Fitting a minibinder to an EAL and modified HD-GYP domain protein

How can a small helical protein cover a patch of aromatic and aliphatic side chains while also satisfying the charges and amides around it? That problem is posed by this site on the EAL and modified HD-GYP domain-containing signal transduction protein of Anaerobranca californiensis. All structures and binding effects described here are computed, and none has been measured.

Target sequence: MMEELSKVEPDFDKLEEIIQSDIGLTYRFLKLANSAFFAARQELKSVKQGLVRLGIVEIKKWMFLMLLIGVKTKENNELIKNSLIRGKMMELLAKEQRLFDPINYFLTGMFSAIDVLLNKPMEEILEDLSLDPEVKKALVGSHNKLREHLDFVLDYENLNFGKIENSPLLKEIGKGKVVKSYLKAIEWSKILEDI

Starting binder, 78 residues: DDDDDDDDDDEELAKILKKILEMLIQYGKKIAKKRGNDDFLRQLDRLEKAAKDETDPESLLWYIAAFAAAFLKSLSSQ

Predicted complex (target, then binder):
Amino acid sequence: MMEELSKVEPDFDKLEEIIQSDIGLTYRFLKLANSAFFAARQELKSVKQGLVRLGIVEIKKWMFLMLLIGVKTKENNELIKNSLIRGKMMELLAKEQRLFDPINYFLTGMFSAIDVLLNKPMEEILEDLSLDPEVKKALVGSHNKLREHLDFVLDYENLNFGKIENSPLLKEIGKGKVVKSYLKAIEWSKILEDI
Amino acid sequence: DDDDDDDDDDEELAKILKKILEMLIQYGKKIAKKRGNDDFLRQLDRLEKAAKDETDPESLLWYIAAFAAAFLKSLSSQ
């Protein structure tokens, strides 16, 4: 699955085969596909390549989401839920700023506590994941745009207002849009309650 | 005028939001004490101090959403 996702244009028939080889993965994929979560559209041939790329982005989000759900236990359910909300909030903040590759912000937030979830060093876990190098850098603490957003959201969650009151992100977006992004992330996470 | 009317609406909204935030903080402190979550209790003390003299409705909503985020995170730290 991860090897196919690292390709520029994954083979959808191969991804379907991989999903169908595992009954639990098939069930979770179909359940998410039947939700309001998907907004993918297939239209005119002249726009097919653009729509395929948009579809690939959503499929990648689904595949990584399924990996995270696969480690869910009764004891870690709240940490997974918080990681999903964090990832969605970061994606929405990146979209509001019109930043490149909002999926990388989603993935950075979603995997931000994977070391705690698996009780392993972050660096060890990331060796097995086919993530964008900038996402991997952010997750291990290296300073970049992704880490800046992760630290902002973490500080907000920890009520560390002194650390973020002068942040360039807050000055650009404003408190109102940050609140709106958080509320949208919460609403989005409710779609996953039955998973 | 219209500006005066808008100021009165914002002032009334801020009073309501301030009261909601104060109730949420006291509830959160009660839960934090019951669970022995000293980190969350310190976070709520910071929030209470930060919001003490706040009168802007948008800033009060910012604090209320921050409380919700912190509260949800405190549940994952059990």

The binder's second and third helices face several target helices and a short loop. Each mutant is built from and compared with the template, the best design so far, and every change is in the binder.

What follows from changing arginine 35 to asparagine, alanine 68 to aspartate and glutamine 78 to asparagine? Affinity is expected to be greatly enhanced, and this mutant becomes the template. On helix 3, Ala68 only grazes target Tyr182, whereas aspartate lies against it and forms a hydrogen bond, as suits a carboxylate beside a phenol. Positions 35, in helix 1, and 78, at the chain's end, make no lasting target contact before or after. Asp68 is the likeliest cause, though it is not tested alone.

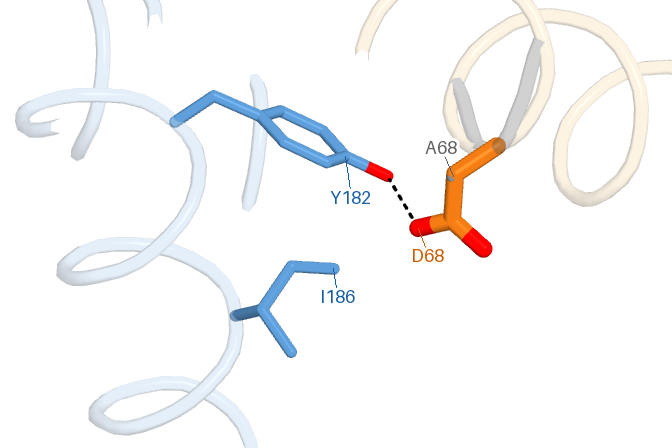
Alanine 68 to aspartate near target Tyr182 and Ile186, with the old side chain gray, the new one orange and target residues blue. These views use one predicted model apiece and draw its polar contacts as dashes; a bond that most other predictions lack is treated as absent in the text.

How does tryptophan 62 to methionine, on helix 3, fare? It is expected to reduce affinity sharply, so tryptophan stays. The indole sits among target Phe152, Tyr156, Phe161, Ile164, Leu170, Lys175 and Val178. Methionine reaches part of this pocket but loses Phe152, Val178 and Tyr156, including a backbone hydrogen bond to that tyrosine. A flexible chain probably fills the space less well than a ring, despite a new salt bridge from binder Asp56 to target Lys175.

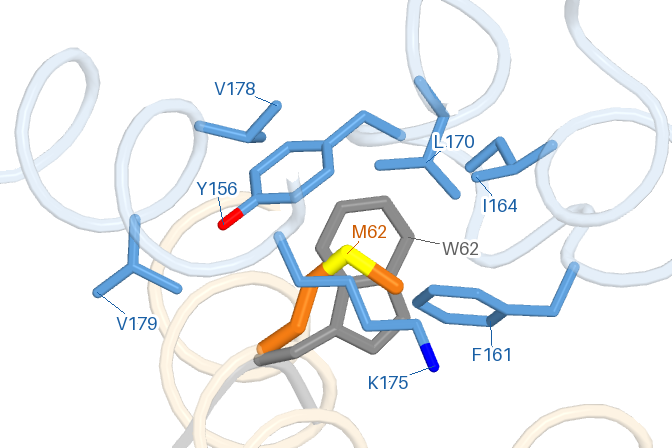
Tryptophan 62 to methionine among target Tyr156, Phe161, Ile164, Leu170 and Lys175.

What about glutamine 43 to alanine, on helix 2? This change is expected to enhance affinity and joins the template. Glutamine hydrogen-bonds to target Asn158 and touches Leu159, while alanine keeps only the leucine contact. The lost bond does not explain a gain, but alanine favors helices and has no polar group to strip of water.

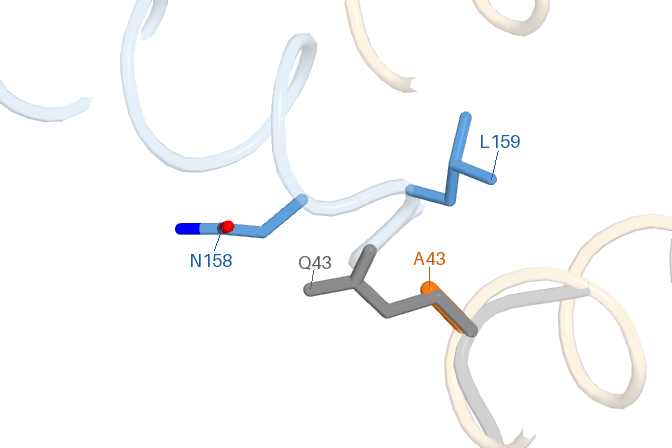
Glutamine 43 to alanine beside target Asn158 and Leu159.

What happens on helix 3 with glutamate 58 to alanine and alanine 66 to valine? A large reduction in affinity is expected, and neither is kept. In the template, Glu58 rests against target Gly176, and Ala66 against Tyr156 and Phe161. The mutant cannot be placed reliably on the target. Branched valine may crowd the two rings, although losing the glutamate could contribute.

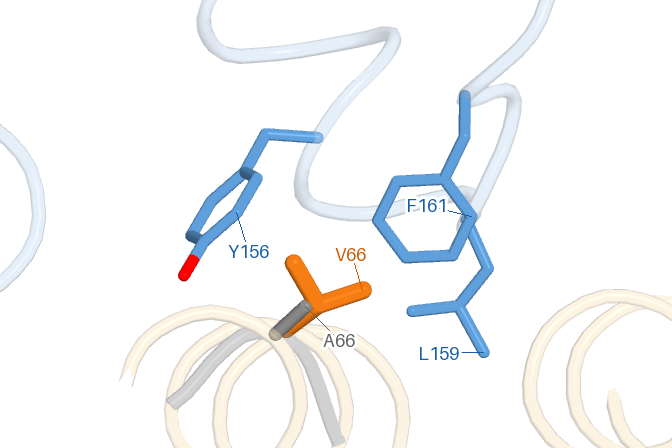
Alanine 66 to valine, laid onto the template's pose, near target Tyr156, Leu159 and Phe161.

What is the effect of arginine 46 to lysine and leucine 47 to valine on helix 2, with leucine 72 to tyrosine on helix 3? Together they are expected to reduce affinity greatly, and the template stands. Arg46 hydrogen-bonds to target Asn160 and the backbone of Asn158 and Leu159. Lysine keeps the charge but none of these bonds, perhaps because it lacks arginine's spread of donors. Val47 still meets target Leu159 and Phe161. Tyr72 touches target Lys81, Asn82 and Ile85 but loses Leu72's backbone hydrogen bond to Asn82.

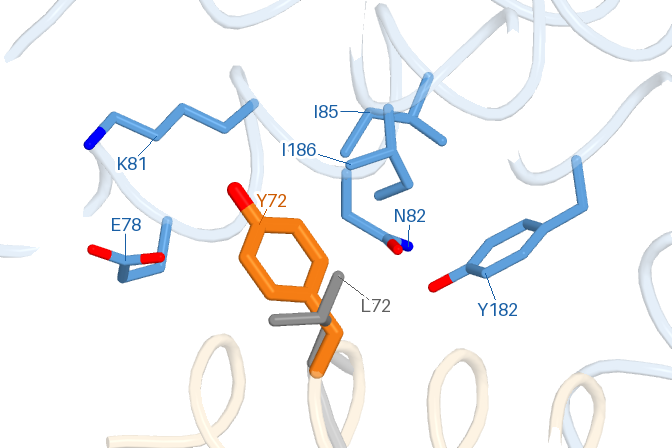
Leucine 72 to tyrosine near target Lys81, Asn82 and Ile85.

How does helix 3 respond to glutamate 58 to alanine, leucine 61 to methionine and lysine 73 to histidine? Affinity is expected to fall, so these are set aside. Ala58 loses contact with target Gly176, and either residue at 61 only brushes target Val179. The shorter His73 gives up lysine's hydrogen bond to target Asn158, and binder Leu72 loses its bond to target Asn82. These losses plausibly add up.

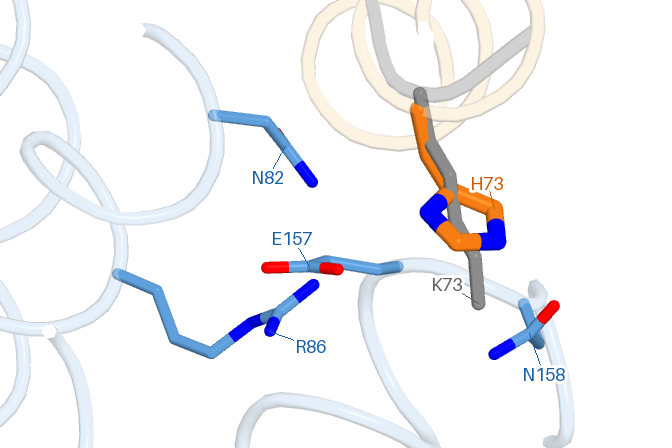
Lysine 73 to histidine near target Asn82, Arg86, Glu157 and Asn158.

Now take alanine 65 to isoleucine, aspartate 68 to glutamate and leucine 72 to isoleucine, all on helix 3: what results? The mutant is expected to reduce affinity steeply and is dropped. Ile65 extends alanine's contact with target Val179 to Tyr182 and Leu183, and Ile72 meets target Ile85. However, the hydrogen bonds from binder positions 68 and 69 to target Tyr182 disappear, as does the one from 72 to target Asn82. Added bulk may shift the helix out of bonding position.

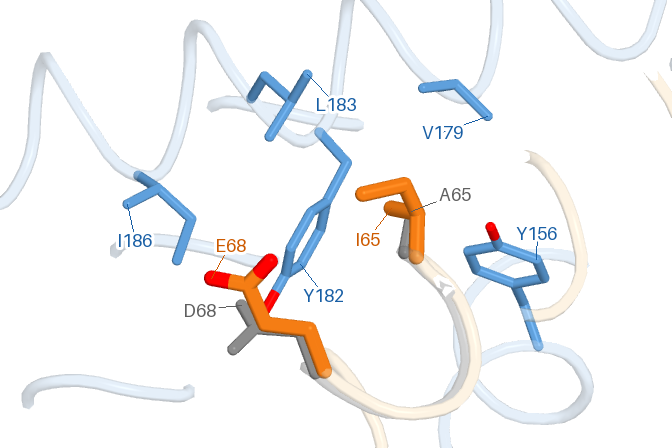
Alanine 65 to isoleucine and aspartate 68 to glutamate near target Val179, Tyr182 and Leu183.

What comes of alanine 70 to glutamate, leucine 72 to tyrosine and leucine 75 to glutamate, further along helix 3? Expected affinity drops a long way, leaving the template in place. No dependable binding arrangement emerges, so explanations rest on the old contacts. Ala70 lies against target Leu159, a poor neighbor for a charge, and Leu75 skims target Glu78, which could repel a glutamate. Position 72 previously bonded to target Asn82.

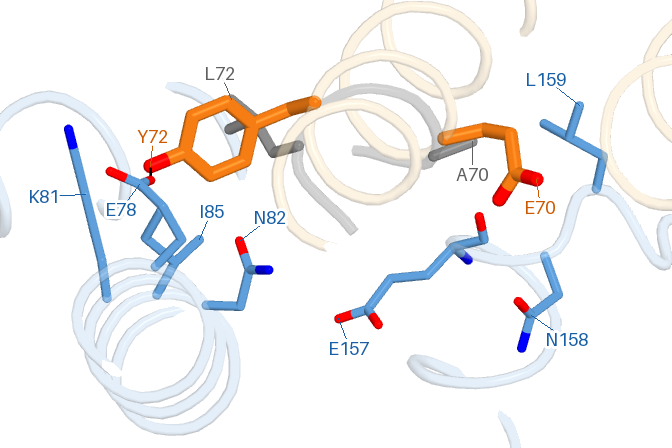
Leucine 72 to tyrosine and alanine 70 to glutamate near target Asn82, Ile85 and Leu159.

What does arginine 46 to alanine do alone? It is expected to reduce affinity, and arginine is retained. The hydrogen bonds from helix 2 to target Asn158, Leu159 and Asn160 give way to a faint contact with Leu159. This single change suggests that the arginine helps hold the loop.

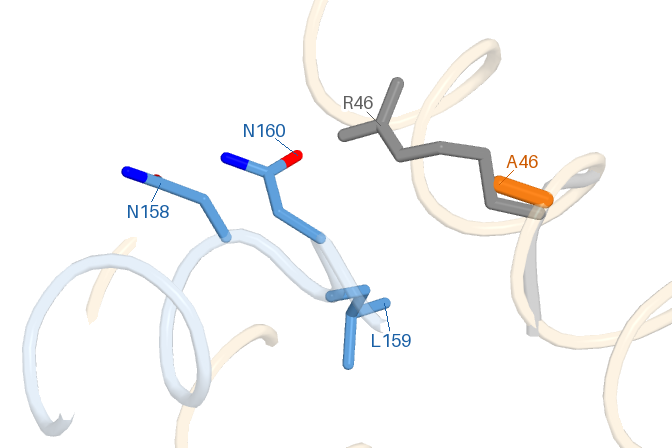
Arginine 46 to alanine beside target Asn158, Leu159 and Asn160.

And tyrosine 63 to valine with leucine 72 to phenylalanine, both on helix 3? The pair is expected to reduce affinity severely and is not adopted. Valine loses the tyrosine's contact with target Phe161, and binder Trp62 parts from target Phe152. Phe72 preserves the backbone bond to target Asn82, so the missing ring at 63 is the more visible suspect, though neither change is isolated.

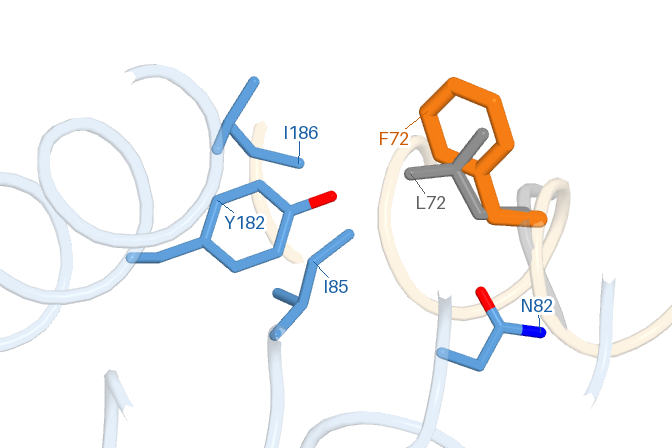
Leucine 72 to phenylalanine near target Asn82, Ile85, Tyr182 and Ile186.

Where do tryptophan 62 to phenylalanine and alanine 66 to glycine lead? They are expected to enhance affinity, and both enter the template. Phenylalanine keeps the pocket contacts except target Phe152. Glycine gives up alanine's side-chain contacts with target Tyr156 and Phe161, but both positions retain backbone hydrogen bonds to Tyr156, and binder Glu58 now touches target Lys175. The smaller pair may let helix 3 settle closer while keeping the ring that methionine lacked. The credit cannot be divided.

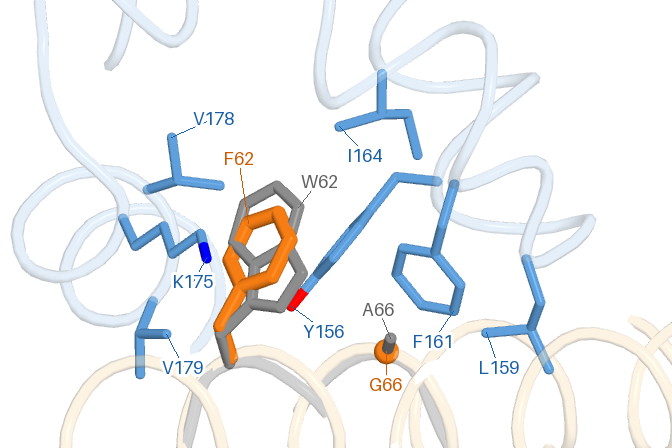
Tryptophan 62 to phenylalanine and alanine 66 to glycine near target Tyr156, Phe161 and Val179.

How do alanine 43 to isoleucine and leucine 61 to alanine compare? Reduced affinity is expected, and the template is unchanged. Ile43 touches target Asn158 as well as Leu159, but binder Phe62 loses target Phe161. Position 61 remains marginal to target Val179. As with glutamine, a larger residue at 43 may hinder close seating.

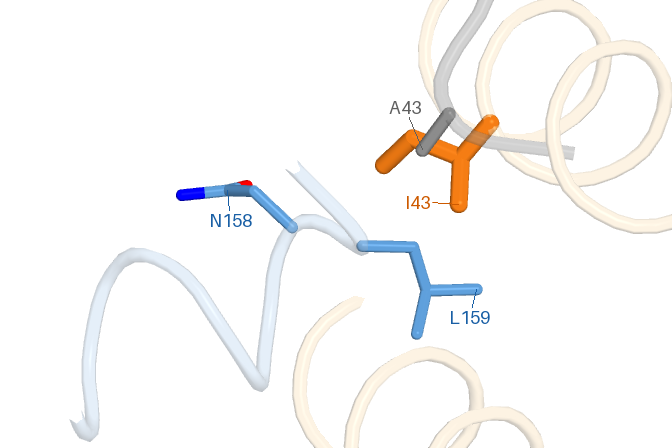
Alanine 43 to isoleucine beside target Asn158 and Leu159.

What if leucine 61 to alanine comes with glutamate 12 to isoleucine, in helix 1, and leucine 41 to tyrosine, in helix 2? Affinity is expected to stay about level, and none is carried forward. Positions 12 and 41 remain off the interface, and 61 still only skims target Val179. This points to Ile43 as the cause of the preceding loss.

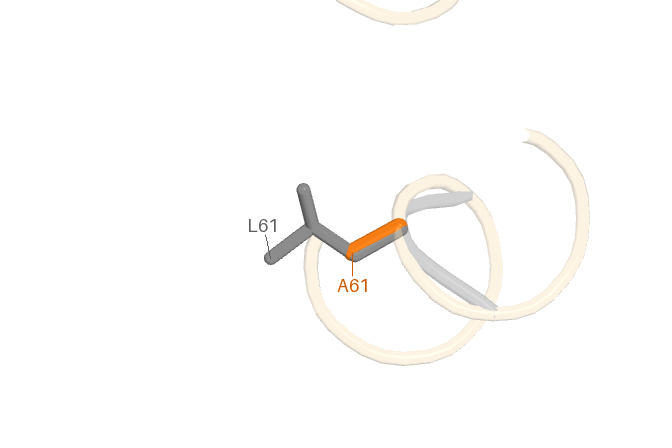
Leucine 61 to alanine, with no target residue close enough to be drawn.

What is the result of alanine 43 to aspartate with alanine 65 to valine? This combination is expected to reduce affinity substantially and is discarded. Asp43 adds contact with target Asn158, and Val65 with target Tyr156 and Tyr182, yet binder Arg46 loses its hydrogen bonds to target Leu159 and Asn160. The aspartate might divert the nearby arginine, or valine might wedge the surfaces apart.

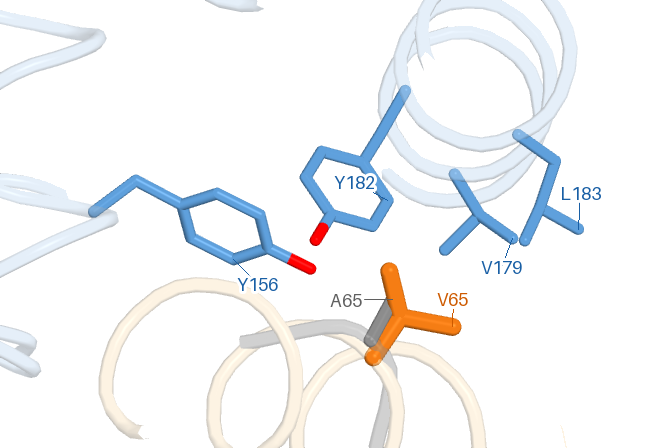
Alanine 65 to valine near target Tyr156, Val179 and Tyr182.

How does the binder fare with glutamate 58 to lysine, phenylalanine 62 to leucine and alanine 65 to glutamate? A deep fall in affinity is expected, so the template remains. The mutant's position on the target is uncertain. Judging from the old contacts, Lys58 would face the like charge of target Lys175, Leu62 would leave the pocket without a ring, and Glu65 would press a charge against target Val179.

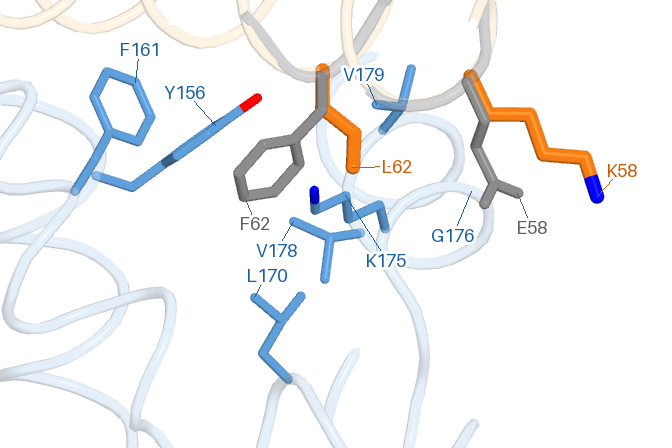
Phenylalanine 62 to leucine and glutamate 58 to lysine, laid onto the template's pose, near target Tyr156, Phe161 and Lys175.

The best design carries Asn35, Ala43, Phe62, Gly66, Asp68 and Asn78. Its interface is modelled with confidence, and the changes are expected to enhance affinity greatly over the start.

Final sequence: DDDDDDDDDDEELAKILKKILEMLIQYGKKIAKKNGNDDFLRALDRLEKAAKDETDPESLLFYIAGFDAAFLKSLSSN

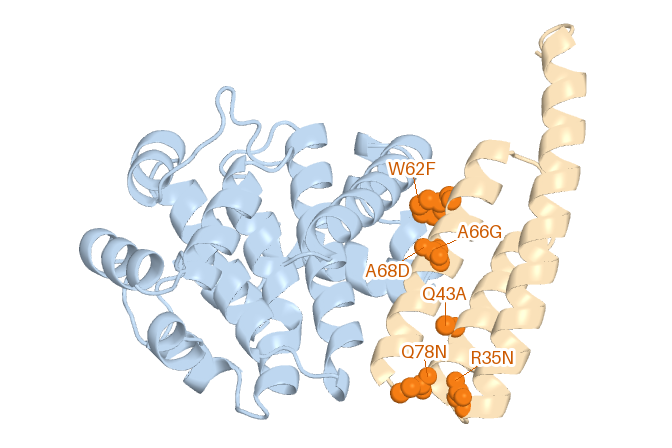
The final complex, with the target pale blue, the binder pale orange and side chains that differ from the start as orange spheres.

What, then, does this target want? The predictions favor an aromatic ring at binder position 62, in the pocket around target Tyr156 and Phe161, best as phenylalanine paired with glycine at 66. They favor alanine at 43, arginine at 46 to bond with the target loop, and probably aspartate at 68 for target Tyr182. On evidence from combined changes, it also seems best to keep binder Glu58, Tyr63, Leu72 and Lys73, and alanine at 65 and 70. The predictions disfavor bulk at 43, 65 and 66, non-aromatic residues at 62, and new charges against nonpolar or like-charged target groups. Extra contacts are no sure gain here, especially when hydrogen bonds are lost in exchange.